# Side-chain swaps in a minibinder against a Fibrobacter radical SAM protein

The target was a radical SAM protein from Fibrobacter, possibly a single domain of it.

Target sequence: MKIKNLYELAILLRSKLKMAKWPFNRYGFPVFPREVILEEPPTLIEPIQRIRCCKNPNECLLCSFADDVLIKRRLRCILDEIKLYGKFKGFGGFDLSPRIRWSFQRQKFNIWLSQLATAFVALSGQKIIPNFRIGDLQTVFALESYPKNIPYVVGTLGCSKRMTPLHEFIFKTKLLITRPSHLTIYGPLREECERMMVKQGVDYNVVTDYRTRSYAQSAQRREI

Starting binder sequence: DKPSEETLKIITKVLLETKKPDKQVINFGLRVYKATKSKKDKRQLKKWLLKNGVSEEEIKKLD

Modelled complex:
Amino acid sequence: MKIKNLYELAILLRSKLKMAKWPFNRYGFPVFPREVILEEPPTLIEPIQRIRCCKNPNECLLCSFADDVLIKRRLRCILDEIKLYGKFKGFGGFDLSPRIRWSFQRQKFNIWLSQLATAFVALSGQKIIPNFRIGDLQTVFALESYPKNIPYVVGTLGCSKRMTPLHEFIFKTKLLITRPSHLTIYGPLREECERMMVKQGVDYNVVTDYRTRSYAQSAQRREI
Amino acid sequence: DKPSEETLKIITKVLLETKKPDKQVINFGLRVYKATKSKKDKRQLKKWLLKNGVSEEEIKKLD
């Protein structure tokens, strides 16, 4: 079953969660009990567009660090594909872009739909490591959906080398609100982020993107 | 859509520790000033806003 209208999808997912008595907070966002959290930080990450192509899914955290077009394609098929999510070690949450320059309502909707769909994956029996993403600082309330002191993941692919002062402020604020037990970086580790994590005592690791792994494997095979 | 008072306290702490805020961070500081209920945090935020170039007239509009 394919649902093309994303607002209709959000309403359907909310209805399924409410029928299953999933908890919601005062904002109307789903709350994630600690029981659905994967407490083990990942060492391998597979991007969501490769959900059908992953060779070792039980060793990988599935993450939606992908273009919004690819994420929306997966969301429209979530009911048909839900069992594929269960093959992975865990799920890193949906990550529809809440871009700072967009309206607050557009940012809020993208975070809301992402959390509804992530809760639906959790309802299906998969463990979650939430992504660290919010948009403008007005959207920080969306982090109140998660328990404190859990692992988080963040994608850095396609980001500029330098963070703006606003992005540094947002990152520091997220660290202090969530108090992550561990932060996994998917992509390059920026110096500003590392400095802030060290200052705040946040444990972290870096996972190489799948494209870099694939090139290294191909180069090794050609050499032999 | 308003963050909890706990969240506003954390944001206030980060604001007060920010030494060279850009315009967007200053504008967010004004919104936090308006939203926070803590008289102590409002007083500290007012000092921080004045230090970073916001006029007293502009701050008074939010009181």

All structures and binding changes described here were computed predictions, not laboratory measurements.

## The N-terminus and the surface around target F169

Trial 1 paired D1Q with L15K, and computationally this binder bound far less favorably than the start. In the starting design, binder D1 lay against target F104 and formed a salt bridge with target K108, while L15 in the binder's helix 1 rested on target F169. The variant could not be placed reliably on the target, and the trial could not separate the loss of an acid from that of a hydrophobic side chain. The start remained the running best.

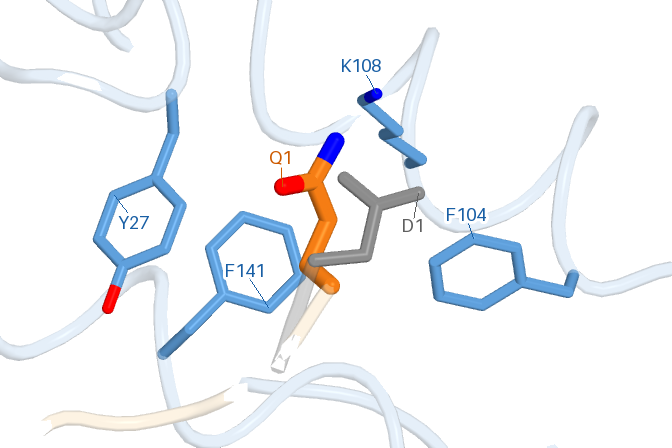
D1Q is shown with target Y27, F104, K108 and F141, with the old side chain in gray, the new one in orange and target residues in blue. Throughout, dashed lines are the polar contacts of just the one model drawn; the text goes by what most predictions agree on, which may be fewer bonds.

When T18I was introduced in trial 2, the predicted complex was weaker. Binder T18, in the loop between the helices, had only grazed target F169. Isoleucine settled against that ring, but binder V25 lost its own contact with it, suggesting that the larger side chain disturbed existing packing. The swap was dropped.

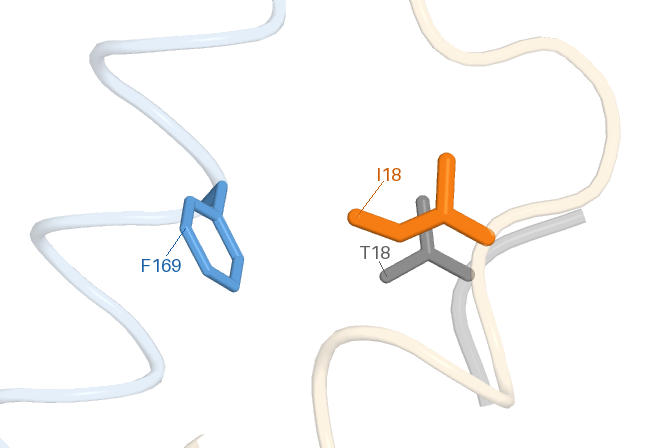
T18I is shown beside target F169.

## Helix 2 at target Q138

In trial 3, V14L with R31H was predicted to be neutral for binding. In helix 1, leucine kept valine's contacts with target F169 and K172 and also reached T173 and L176. In helix 2, histidine met target Q138 as arginine had. Binder E17 lost its salt bridge to target K172, so gains and losses may have cancelled. Neither swap was kept.

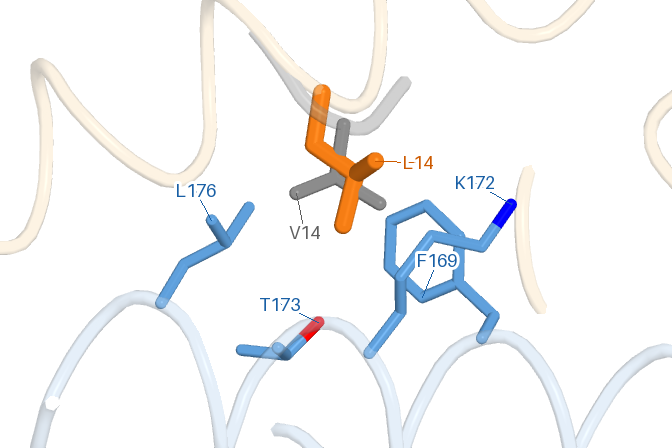
V14L is shown among target F169, K172, T173 and L176.

Engineered into the running best in trial 4, R31F tightened predicted binding. Both side chains lay against target Q138, but a flat, uncharged ring may cover glutamine better than a flexible arginine does. Binder I11 also gained a contact with target I177. R31F was carried forward.

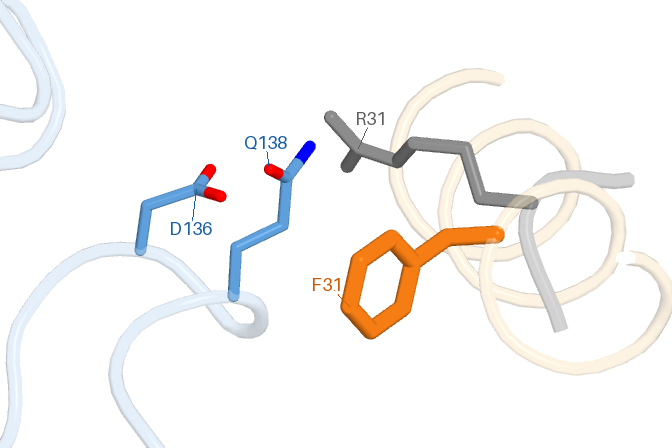
R31F is shown with target D136 and Q138.

## The hydrophobic face of helix 1

Computationally, the trial 5 binder carrying I10L and L15N bound less favorably than the running best. Binder position 10 still touched target L176 and I177, and position 15 still touched F169. Binder I11 exchanged target I177 for F169, while binder P3 and T7 gained target V140. A polar amide probably suited the F169 ring less well than leucine, although neither swap was tested alone. Both were dropped.

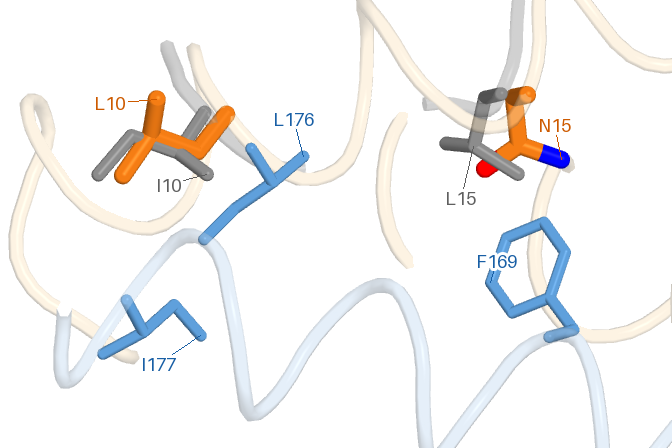
I10L and L15N are shown with target F169, L176 and I177.

With I11E introduced in trial 6, the modelled complex was much weaker. Isoleucine had rested on target V140 and I177, whereas glutamate only brushed target L137, V140, F169 and T173. The likely cost was stripping water from a charge in largely nonpolar surroundings. Binder V25 gained target L166, but the swap was discarded.

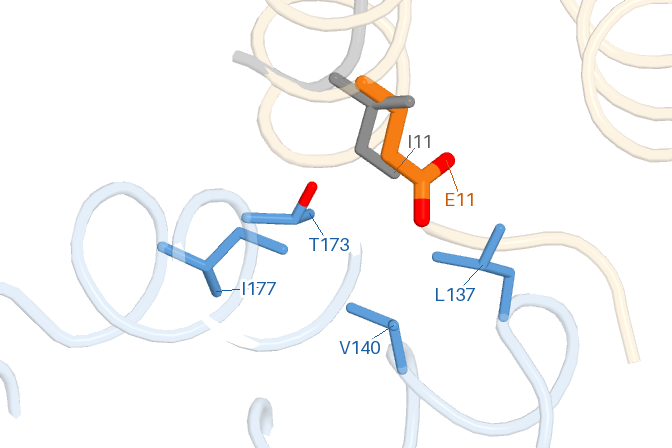
I11E is shown among target L137, V140, T173 and I177.

## Helix 2 at target L166 and L137

Q24G, in trial 7, was unfavorable for predicted binding. Glutamine had leaned on target L166, while glycine only skimmed L166 and L137. Binder D22 gained a hydrogen bond to the backbone of target L166, and binder V25 and P3 reached target L166 and V140, respectively. These gains apparently did not offset the missing side chain or glycine's tendency to destabilize helices. Q24 stayed.

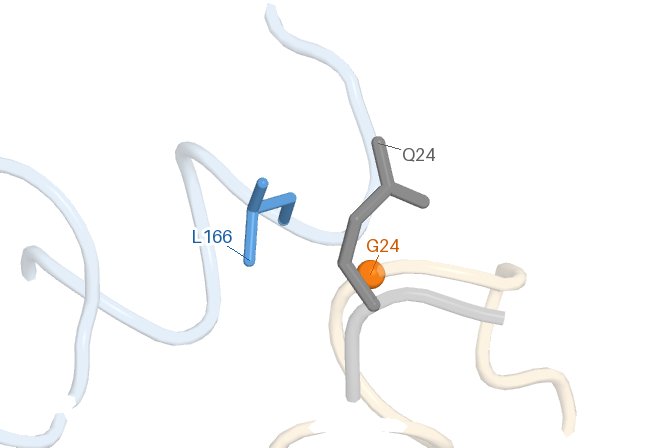
Q24G is shown beside target L166.

Placed in the running best in trial 8, F28L greatly loosened predicted binding. Leucine touched target L137 and F169, just as phenylalanine had. Elsewhere, binder I11 lost target I177, and binder S4 gained a backbone hydrogen bond to target Y27. These small changes did not explain so large a drop. The swap was not kept.

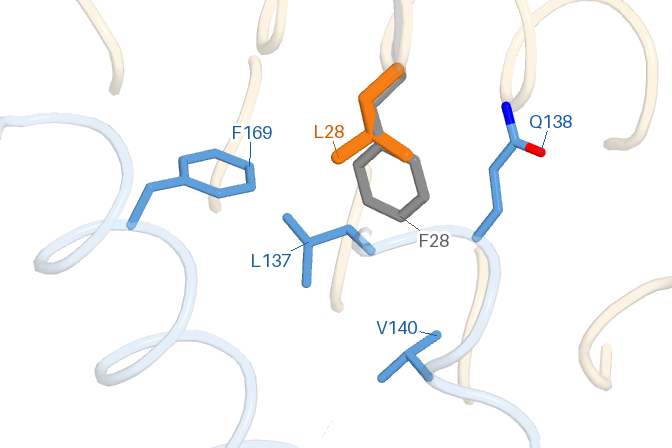
F28L is shown with target L137, Q138, V140 and F169.

## The N-terminal loop and the surface around target V140

Computationally, the trial 9 binder carrying K2F bound comparably to the running best. Either residue hydrogen-bonded to target R26 and Y27 through its backbone, which probably explained why the side chain mattered little. Binder D1 lost a contact with target F141. K2 was retained.

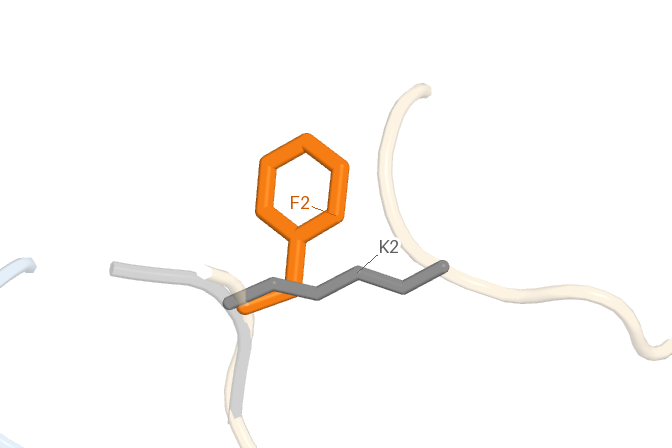
K2F is shown with no target residue near enough to be drawn.

When I11A was introduced in trial 10, the predicted complex was tighter. Alanine gave up isoleucine's contacts with target V140 and I177 and made no lasting ones of its own. However, binder P3 gained target F141, and binder F28 gained target V140. A small, uncharged, helix-favoring residue may have let its neighbors settle closer without the penalty of burying glutamate. I11A joined R31F in the running best.

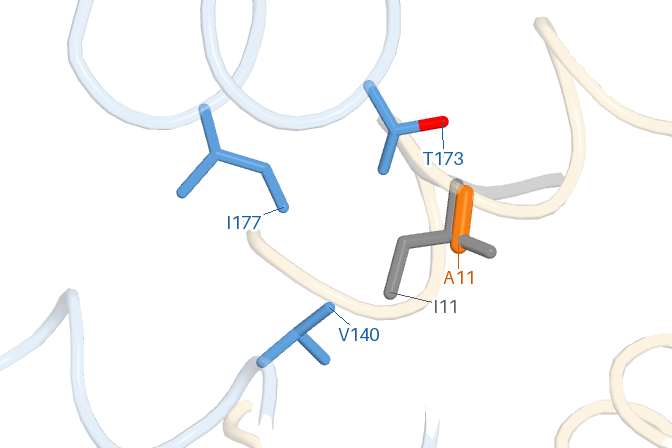
I11A is shown with target V140, T173 and I177.

## Both helices and their connecting loop

In trial 11, T18L with F31L was strongly unfavorable for predicted binding. Binder T18 by then rested on target F169, as did its replacement, and position 31 kept target Q138. Binder F28 lost target V140, while binder V25 gained target L166. Extra bulk at 18 and removal of the ring at 31 were both plausible causes, given trials 2 and 4. Neither swap was kept.

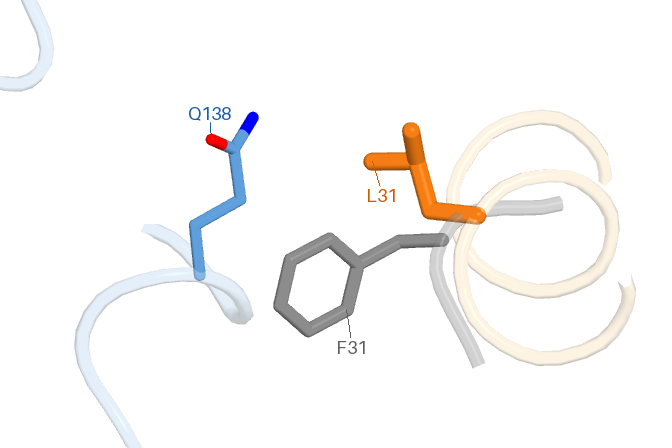
F31L is shown beside target Q138.

Engineered together into the running best in trial 12, Q24K and F31Y loosened modelled binding. Lysine kept glutamine's contact with target L166 and added I100, while tyrosine stayed on target Q138. A charge near nonpolar side chains or the added hydroxyl could have been costly, but the contacts did not settle which. Both swaps were dropped.

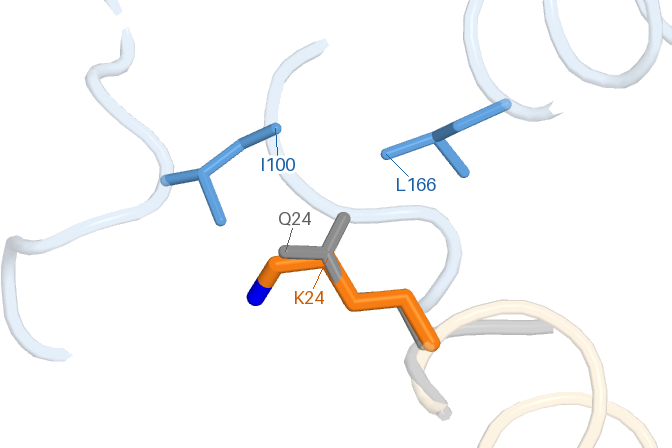
Q24K is shown with target I100 and L166.

Computationally, the trial 13 binder carrying I10S and F28S bound more favorably than the running best. Binder position 10 kept target L176 but lost I177, and position 28 kept target L137 and F169 but lost V140. Binder K13, V14 and D22 gained target L176, T173 and P165, respectively, while the salt bridge from binder E17 to target K172 disappeared. Smaller side chains may have let the helices seat differently, though neither swap could be credited alone. Both were carried forward.

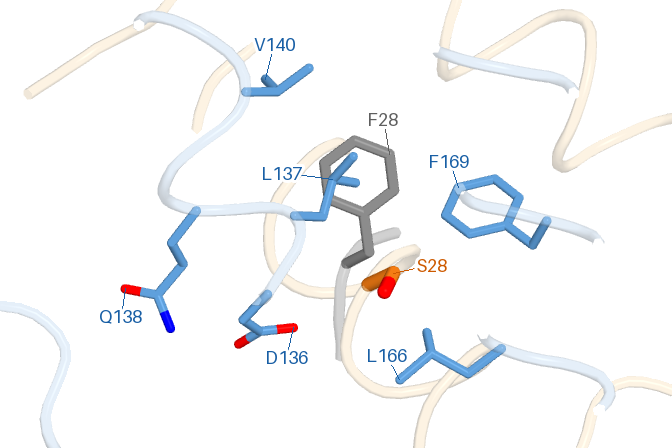
F28S is shown among target D136, L137, Q138, V140, L166 and F169.

When S10N was introduced in trial 14, the predicted complex was essentially no different in strength. Asparagine kept serine's contact with target L176 and regained I177, suggesting that reaching I177 from this position was worth little. S10 stayed.

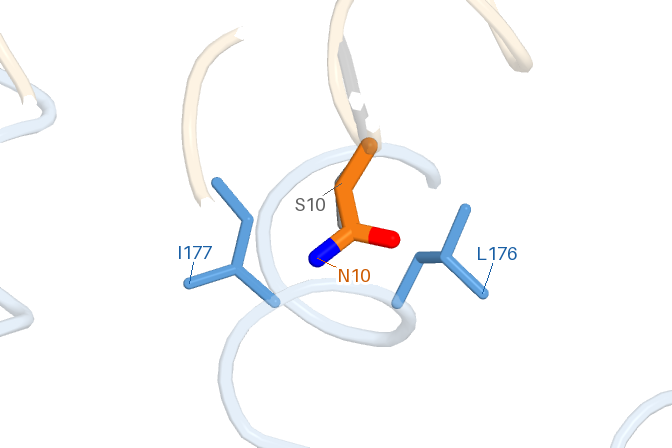
S10N is shown with target L176 and I177.

## The contacts at target K108 and F169

D1Q alone, in trial 15, was predicted to be neutral for binding. Aspartate had touched target Y27 and F141 and formed a salt bridge with K108. Glutamine lost the charge pairing but lay against all three and target F104, so the bridge appeared replaceable. The swap was not adopted.

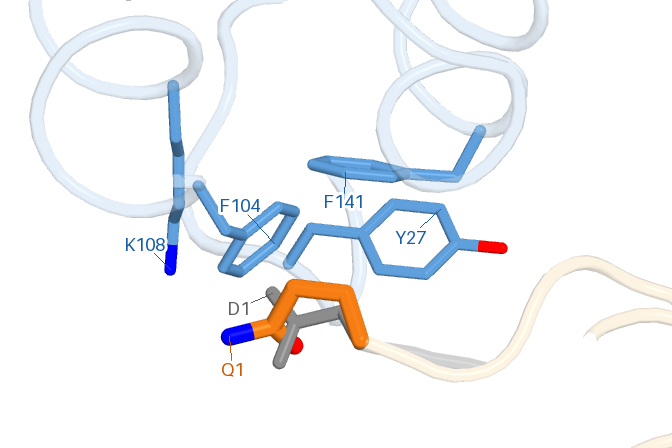
D1Q is shown with target Y27, F104, K108 and F141.

Built into the running best in trial 16, L15R sharply loosened predicted binding. Leucine had rested on target F169, whereas the arginine variant had no dependable placement from which to read contacts. A charged side chain probably could not replace that nonpolar contact. Together with trial 15, this pointed to L15K as the likelier cause of the drop in trial 1, although the surrounding sequence differed. L15 stayed.

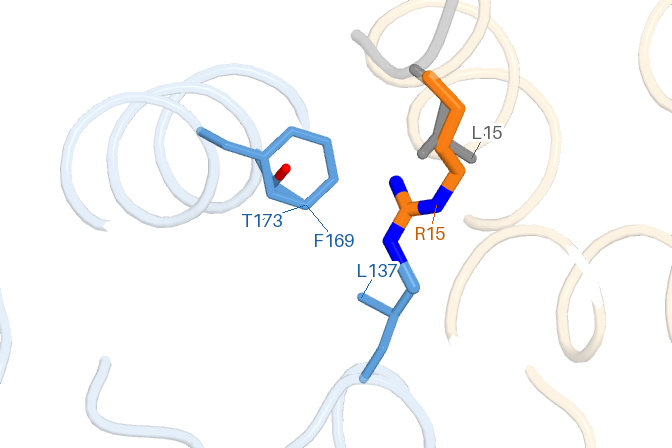
L15R is shown with target L137, F169 and T173.

## The whole interface

The best design overall came from trial 13 and carried I10S, I11A, F28S and R31F. It was predicted to bind far better than the start, and its interface was modelled with confidence.

Final binder sequence: DKPSEETLKSATKVLLETKKPDKQVINSGLFVYKATKSKKDKRQLKKWLLKNGVSEEEIKKLD

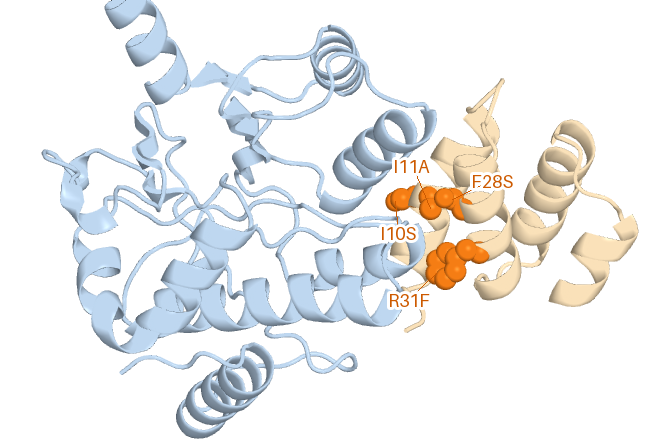
The final complex is shown with the target in pale blue, the binder in pale orange and the side chains that differ from the start as orange spheres.

The predictions favored a binder that covered target F169 with nonpolar side chains, supplied by V14, L15 and V25. In helix 2, they favored glutamine over glycine at 24, against target L166, and phenylalanine at 31, against target L137 and Q138. Near the N-terminus, binder K2 made backbone hydrogen bonds to target R26 and Y27, and binder S4 and T7, which were never varied, hydrogen-bonded to target E144. Positions 1 and 2 tolerated the single swaps tried.

The predictions also favored small residues in the middle of the binding face: alanine at 11, and serines at 10 and 28 as a pair. They disfavored charge at 11 or 15, leucine at 28 and bulkier nonpolar residues at 18. Reaching more target residues from one position did not reliably improve predicted binding, and the fit of the two helices together appeared to matter more.